# Side-chain replacements in a nanobody against ABC-three component system middle component 6

The target is ABC-three component system middle component 6 from *Mycoplasmopsis primatum*.

Target sequence: MILPNKYIYLTESYYGLGALILQIIGKKKMTIDVIWEKFKEKYTPDNIYSFPNLQKILCTLIFLFTIKILNVNDKGEIYNENLEFNNL

Starting nanobody, numbered sequentially along the chain: QVQLQESGGGLVQAGGSLRLSCAASGTTDSIKSMGWYRQAPGKERELVAGILLKVIRIYADSVKSRFTISRDNAKNTVYLQMNSLKPEDTAVYYCAATVVGGGIYQYWGQGTQVTVSS

This is the structural model for those sequences.
């Protein structure tokens, strides 16, 4: 037994889910409904070990907005603020 | 420090409607989200609906299209309009506010009982 499961799950709960959300958004602007629809299309309870509850999604979004990776416009569309670096 | 005051719970027949209110006071400028959670007997507390950054509304799948969260920015008050209520909506409903300062903190209301009779 290498590491406590507690450390592994905690890291995966926040950073892993954040990475999946960022992959779904990509270079686009999306409402939360579109993000959630695309997440459910790509990931199901059958192909992900720990399907996130709504609380986990909300906390992950708050985290990403707090560190300024995500932003939102007046239409409620969410986008990755740092995508200009990806165009280099 | 944030204080939350809830109102609007009660007893209603299935198919009926209720409107919950939650007024926030204190250091409200630091609030990043407000929302409603519920806890039925023997179950975990779950997020029902939330407003993030005043513009993003998120709903549990079980209440989508039946519940509407709204915010009065001038009053720092959120509302939960609950329509087409079902017996499985019976729970204690809690208002919560998420604040970012030196960390991420959650403040809770005292809870209001919603009972839906069949």
């Amino acid at each position: 037994m290498i590491l406590p499961n507690k450390y592994i799950y905690l890291t995966e709960s926040y950073y892993g889910l954040g990475a999946l959300i960022l992959q779904i958004i990509g270079k686009k602007k999306m409402t939360i409904d579109v993000i959630w629809e695309k997440f459910k299309e790509k990931y199901t309870p059958d192909n992900i070990y720990s399907f996130p509850n709504l609380q986990k999604i909300l906390c992950t979004l708050i985290f990403l907005f707090t560190i300024k990776i995500l932003n939102v416009n007046d239409k409620g569309e969410i986008y990755n603020e740092n995508l200009e670096f990806n165009n280099l | 420090q944030v204080q939350l005051q809830e109102s609007g719970g009660g007893l209603v027949q299935a198919g009926g409607s209720l409107r919950l209110s939650c007024a926030a006071s204190g250091t409200t400028d630091s609030i990043k989200s407000m929302g409603w959670y519920r806890q039925a007997p023997g179950k975990e507390r779950e997020l029902v609906a939330g407003i993030l950054l005043k513009v993003i509304r998120i709903y549990a799948d079980s209440v989508k299209s039946r519940f509407t969260i709204s915010r009065d920015n001038a009053k720092n008050t959120v509302y939960l309009q609950m329509n087409s209520l079902k017996p499985e909506d019976t729970a204690v409903y809690y208002c919560a506010a998420t604040v970012v300062g030196g960390g991420i903190y959650q403040y809770w209301g005292q809870g209001t009982q919603v009972t839906v009779s069949s």

All structures and outcomes here are predicted by a model, not measured.

## Candidate 1

Together, p.Leu53Ile, p.Ile58Trp and p.Thr98Met are predicted to weaken binding greatly. In the parent sequence, the best design so far, CDR2 residue Leu53 rests on target Phe65, Ile58 on target Ile32 and Leu54, and CDR3 residue Thr98 on target Ile62. The candidate cannot be placed reliably, so its contacts are unknown, and no single replacement can be blamed.

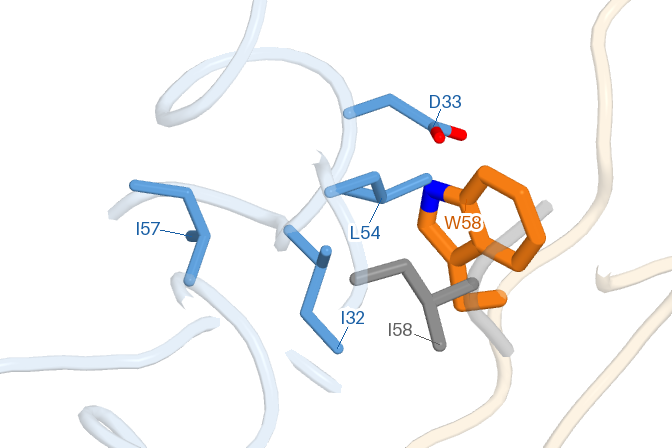
Replacement p.Ile58Trp, with the old side chain gray, the new one orange, and target Ile32, Asp33, Leu54 and Ile57 blue. Each close-up shows one of several predicted models, with close polar atoms joined by dashes; only those that persist from model to model count as bonds in the text.

## Candidate 2

With p.Leu53Phe, p.Ile56Leu and p.Arg57Phe in CDR2, the nanobody is expected to be a much weaker binder. The parent's Ile56 nestles among target Ile32, Phe65, Val72 and Ile78, while its Arg57 only grazes Ile32. Reshaping this hydrophobic contact may spoil the fit, but no dependable structure confirms it.

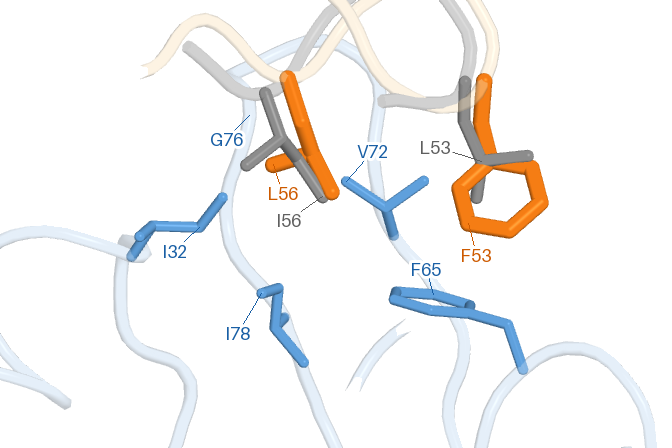
Replacements p.Ile56Leu and p.Leu53Phe with target Ile32, Phe65, Val72 and Ile78.

## Candidate 3

The replacement p.Leu53Val leaves predicted binding about the same. Valine, though shorter, meets target Phe65 as leucine does, and binder Ser33 gains contact with target Ile62. The parent sequence is retained.

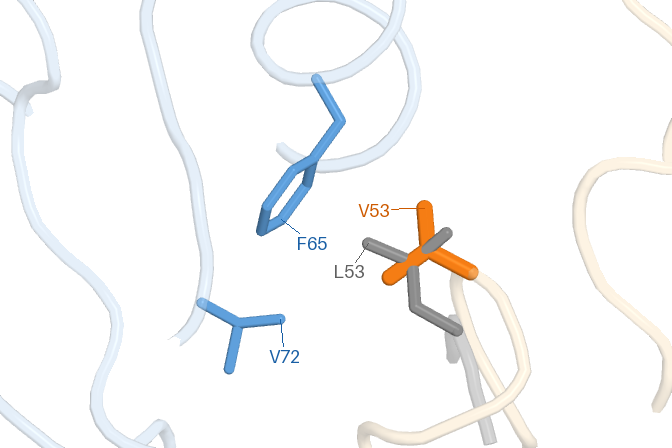
Replacement p.Leu53Val with target Phe65 and Val72.

## Candidate 4

Introducing p.Leu52Tyr in CDR2 makes the nanobody far less likely to bind, by the model. Leu52 fits against a helical surface formed by target Leu58, Leu61, Ile62 and Phe65. Tyrosine's placement is uncertain, but its rigid ring and polar hydroxyl may suit this greasy patch poorly.

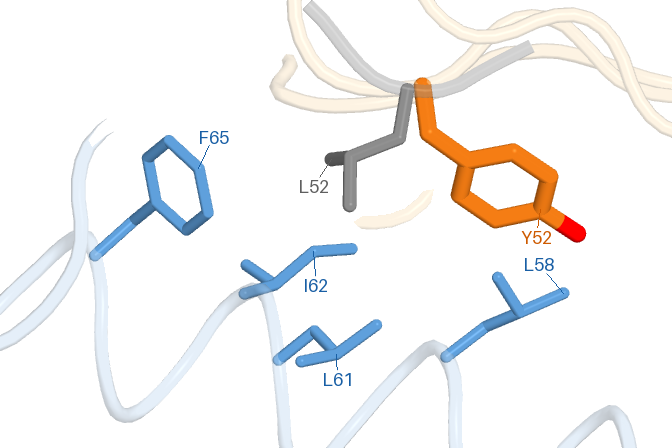
Replacement p.Leu52Tyr with target Leu58, Leu61, Ile62 and Phe65.

## Candidate 5

The candidate carrying p.Val55Asn underperforms in silico. Val55, in CDR2, lies against Val72 on a target strand. The new contacts are unresolved, though a polar amide is plausibly a poorer partner for that hydrocarbon side chain.

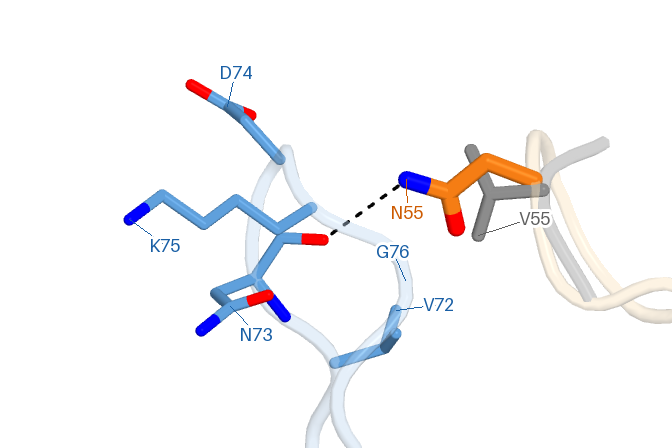
Replacement p.Val55Asn with target Val72 through Gly76.

## Candidate 6

On its own, p.Leu53Ile performs much like the parent sequence in silico and is not adopted. Both isomers contact target Phe65, suggesting that this spot accepts several aliphatic shapes. This replacement alone therefore does not account for candidate 1.

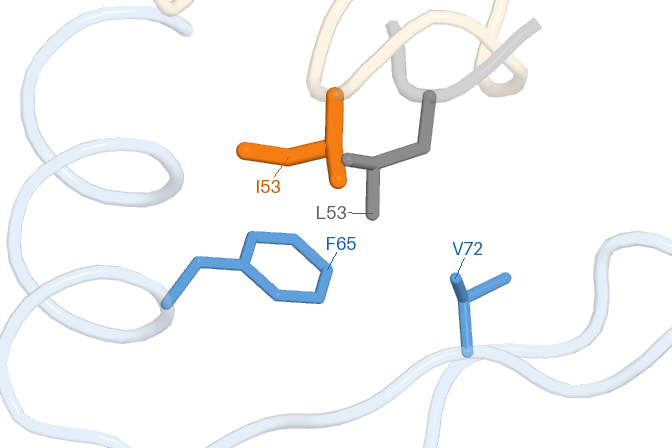
Replacement p.Leu53Ile with target Phe65 and Val72.

## Candidate 7

In CDR3, p.Thr98Ser is predicted to weaken binding sharply. Thr98 leans on target Ile62, and serine keeps its hydroxyl but lacks its methyl group. That small nonpolar surface may matter, although the model offers no trustworthy complex to check.

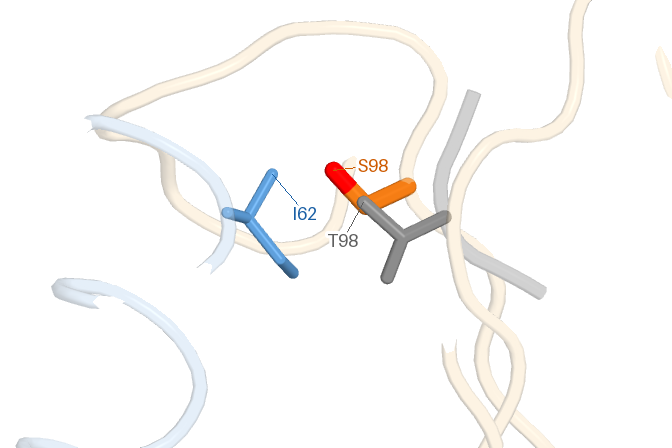
Replacement p.Thr98Ser with target Ile62.

## Candidate 8

Combining p.Leu53Trp, p.Ile56Leu and p.Tyr59Phe gives what is expected to be a far weaker binder. In the parent's CDR2, Leu53 and Ile56 share target Phe65, while Tyr59 scarcely reaches target Leu54. The new arrangement is uncertain. Candidate 2 also carries p.Ile56Leu, but both add an aromatic ring at binder position 53, so the effects cannot be separated.

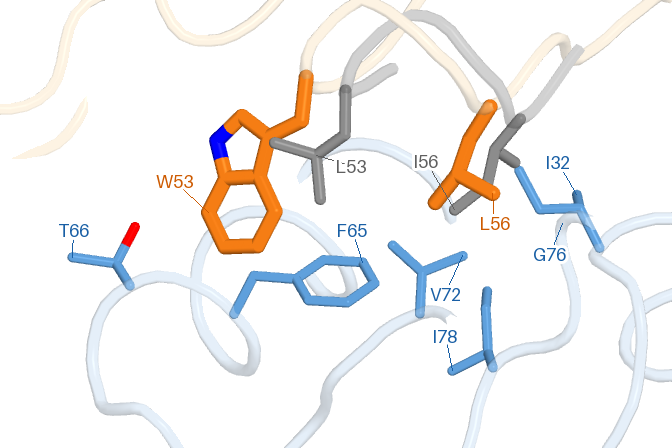
Replacements p.Ile56Leu and p.Leu53Trp with target Ile32, Phe65, Val72 and Ile78.

## Candidate 9

With p.Val55Gly, p.Ile56Met and p.Ile104Trp, the nanobody is less likely to bind, by the model. The parent's Val55 and Ile56 both cover target Val72, whereas Ile104 in CDR3 merely brushes target Ile62. Removing one side chain and making its neighbor more flexible could loosen the packing, but the replacements are confounded and their contacts unknown.

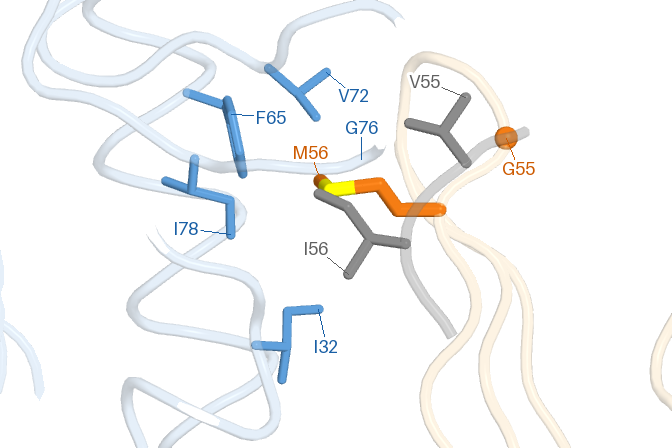
Replacements p.Ile56Met and p.Val55Gly with target Ile32, Phe65, Val72 and Ile78.

## Candidate 10

The combination of p.Leu52Lys, p.Leu53Phe and p.Thr98Phe underperforms severely in silico. The original residues all meet the target helix bearing Ile62 and Phe65, and no convincing complex emerges without them. Burying lysine's charge in place of Leu52 would probably be costly, though the phenylalanines may contribute too.

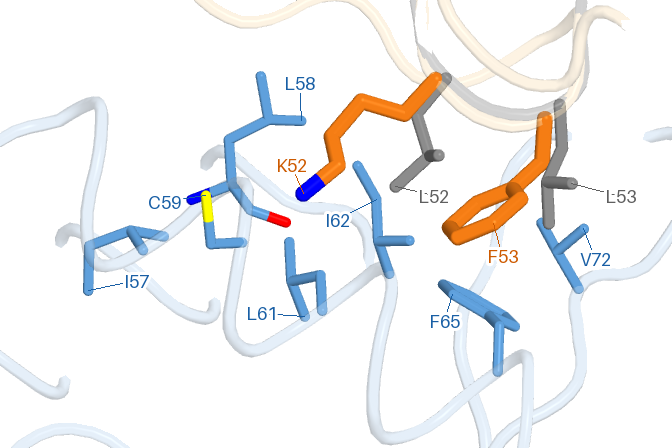
Replacements p.Leu52Lys and p.Leu53Phe, laid onto the parent's pose, with target Leu58, Leu61, Ile62 and Phe65.

## Candidate 11

Taken alone, p.Ile58Trp is predicted to weaken binding. Binder Ile58 sits against target Ile32 and Leu54, where a broad indole ring may not fit, although its position is unsettled. The loss is smaller than for candidate 1, suggesting that the accompanying replacements there add to the cost.

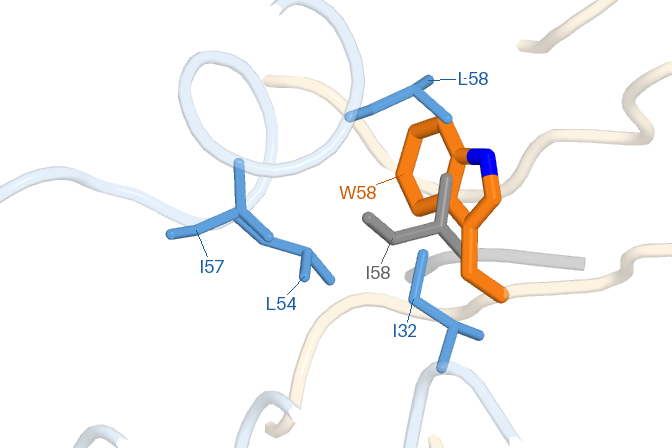
Replacement p.Ile58Trp with target Ile32, Leu54, Ile57 and Leu58.

## Candidate 12

A nanobody bearing p.Ile56Tyr is expected to be a much weaker binder. Ile56 occupies the patch lined by target Ile32, Phe65, Val72 and Ile78. The model cannot place the candidate with confidence, but crowding or a buried hydroxyl could explain the loss.

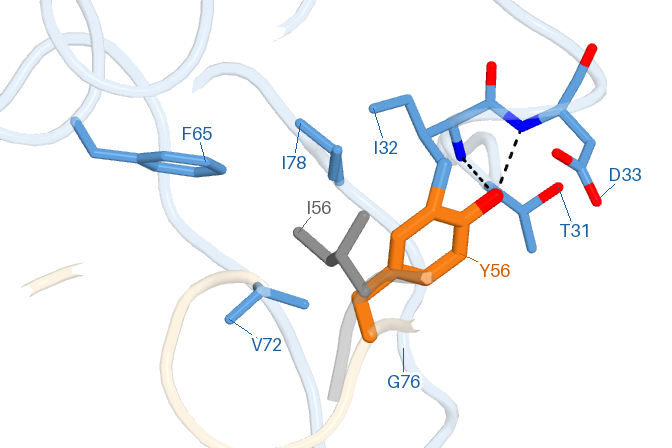
Replacement p.Ile56Tyr with target Ile32, Phe65, Val72 and Ile78.

## Candidate 13

Jointly, p.Ser33Pro, p.Tyr59Ser and p.Val100Trp make binding far less likely, by the model. The old contacts are all marginal: Ser33 in CDR1 with target Leu58 and Ile62, Tyr59 with target Leu54, and Val100 in CDR3 with target Ile62 and Thr66. They do not explain so large a loss, and the new ones are undetermined. The starting design is still the parent sequence.

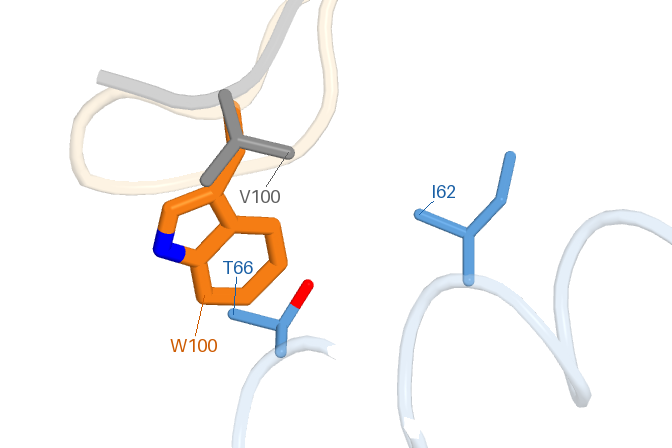
Replacement p.Val100Trp, laid onto the parent's pose, with target Ile62 and Thr66.

## Candidate 14

The replacement p.Ile58Leu is predicted to strengthen binding. Leucine keeps isoleucine's contacts with target Ile32 and Leu54 and also reaches the target's own Leu58. Moving the branch one carbon farther from the backbone may improve the fit without adding bulk. This candidate becomes the parent sequence.

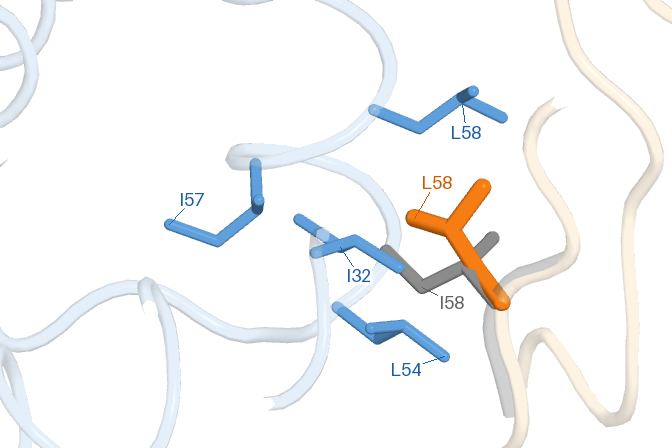
Replacement p.Ile58Leu with target Ile32, Leu54, Ile57 and Leu58.

## Candidate 15

The combination of p.Ser30Leu, p.Tyr59Lys and p.Thr98Tyr outperforms the parent sequence in silico. Where Thr98 meets only target Ile62, Tyr98 also lies against target Leu58 and hydrogen-bonds to target Gln55. Before and after, binder position 30 in CDR1 makes no lasting contact, and position 59 just skims target Leu54.

Elsewhere, binder Val55 gains contact with target Gly76, while binder Lys64 loses a salt bridge to target Asp33. Tyrosine's ring and hydroxyl offer a plausible explanation, but no candidate isolates their effect. All three replacements are carried forward.

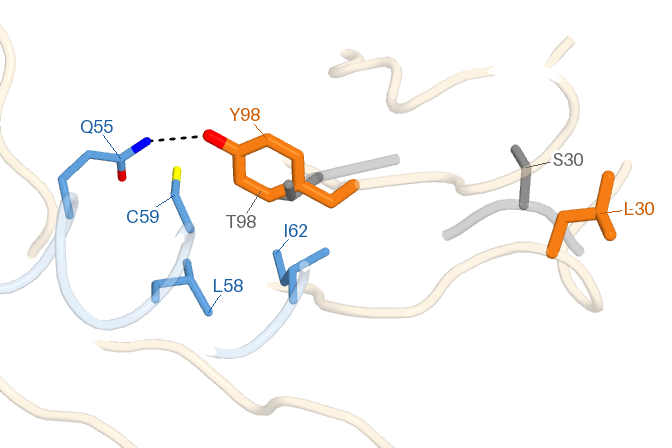
Replacements p.Thr98Tyr and p.Ser30Leu with target Gln55, Leu58, Cys59 and Ile62.

## Candidate 16

In CDR3, p.Tyr105Glu leaves the nanobody about as likely to bind, by the model. Tyr105 has no consistent partner, whereas glutamate touches target Tyr7. Binder Leu53 and Val55 lose contact with target Val72 and Gly76, respectively, perhaps offsetting that gain. The replacement is not kept.

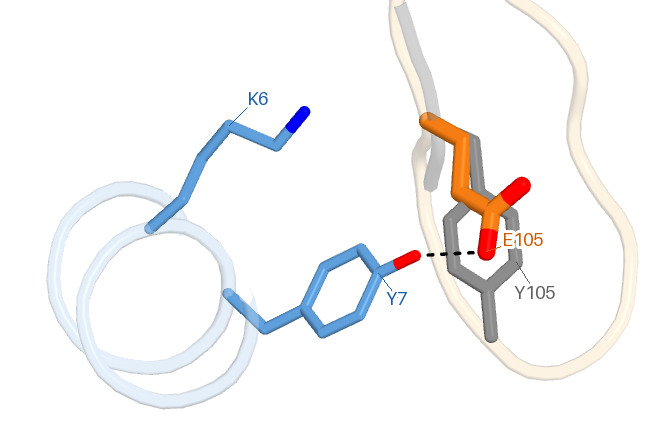
Replacement p.Tyr105Glu, with the old binder laid onto the new pose, beside target Lys6 and Tyr7.

## Candidate 17

The reversion p.Leu58Ile is predicted to weaken binding. In this parent, binder Leu58 contacts target Leu54 and Leu58. Isoleucine keeps both and adds target Ile32, and binder Val100 gains target Thr66.

However, framework Tyr37 loses its hydrogen bond to target Gln55, and binder Leu53 and Val55 part from target Val72 and Gly76. Branching at this position may thus affect how the whole nanobody sits, so extra local contact need not help. Leucine stays.

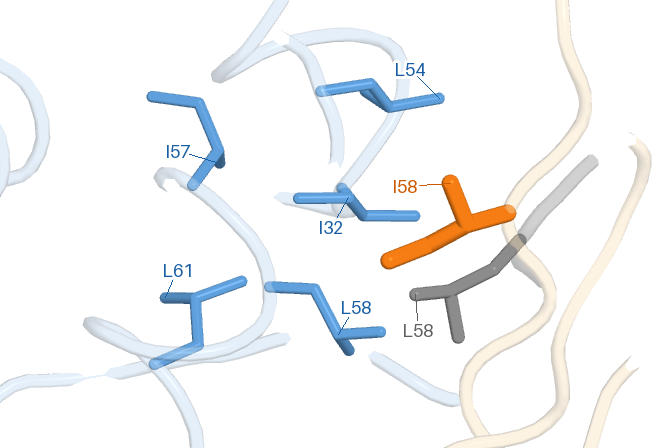
Replacement p.Leu58Ile with target Ile32, Leu54, Leu58 and Leu61.

## Candidate 18

A nanobody bearing p.Met34Ile in CDR1 is expected to be a stronger binder. Neither residue steadily touches the target, so contacts do not explain the gain. The less flexible isoleucine might support the binding loops from within. It joins the parent sequence.

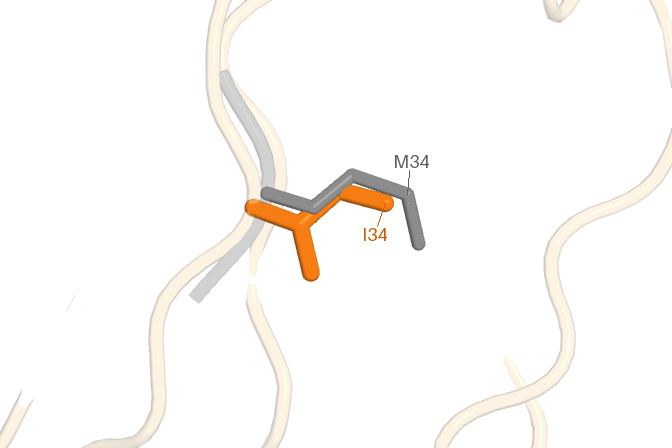
Replacement p.Met34Ile, with no target residue close enough to draw.

## Candidate 19

With p.Arg57Lys in CDR2, predicted binding is essentially unchanged. Both side chains are positively charged and only glance off target Ile32, so the interface probably changes little. The parent sequence keeps arginine.

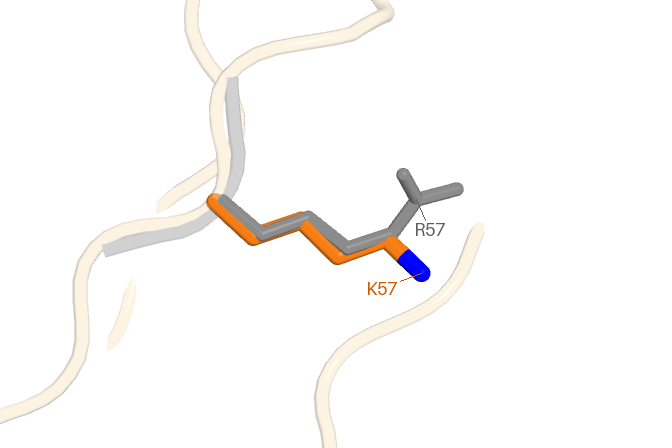
Replacement p.Arg57Lys, with no target residue close enough to draw.

## The final design and what the predictions favor

Candidate 18 is the best overall, carrying p.Ser30Leu, p.Met34Ile, p.Ile58Leu, p.Tyr59Lys and p.Thr98Tyr. It is expected to be a far stronger binder than the starting design, although confidence in its modelled interface is moderate.

Final sequence: QVQLQESGGGLVQAGGSLRLSCAASGTTDLIKSIGWYRQAPGKERELVAGILLKVIRLKADSVKSRFTISRDNAKNTVYLQMNSLKPEDTAVYYCAAYVVGGGIYQYWGQGTQVTVSS

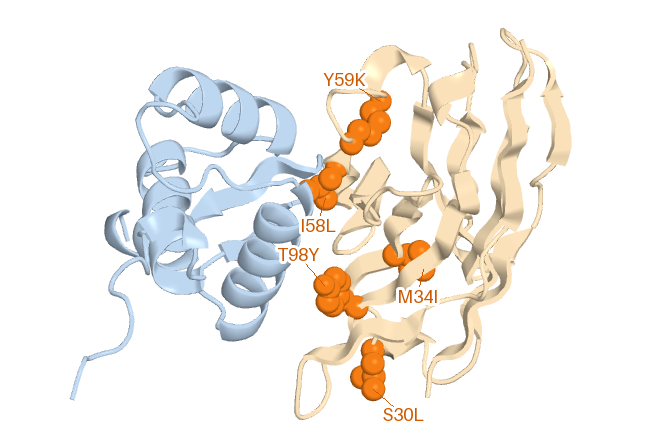
The final complex, with the target pale blue, the binder pale orange, and side chains that differ from the start as orange spheres.

The predictions favor an aliphatic CDR2 shaped to the target's hydrophobic surface. Binder Leu52 covers the helix around target Ile62, Ile56 spans target Ile32, Phe65, Val72 and Ile78, and Val55 meets target Val72 and Gly76. Binder position 58 prefers leucine to isoleucine, while position 53 accepts leucine, isoleucine or valine.

Framework residues, never varied here, complete the interface. Leu47 lies on target Leu54 and Leu58, Tyr37 hydrogen-bonds to target Gln55, and Asp61 forms a salt bridge with target Lys40. In CDR3, Tyr98 pairs a hydrogen bond to target Gln55 with packing against target Leu58, Cys59 and Ile62, though its predicted benefit is known only alongside binder Leu30 and Lys59. Away from the interface, isoleucine is favored at binder position 34.

The predictions argue against tyrosine at binder positions 52 and 56, asparagine at 55, tryptophan at 58 and serine at 98. Across the hydrophobic patch under CDR2, they favor closely fitting nonpolar side chains over added bulk or polarity.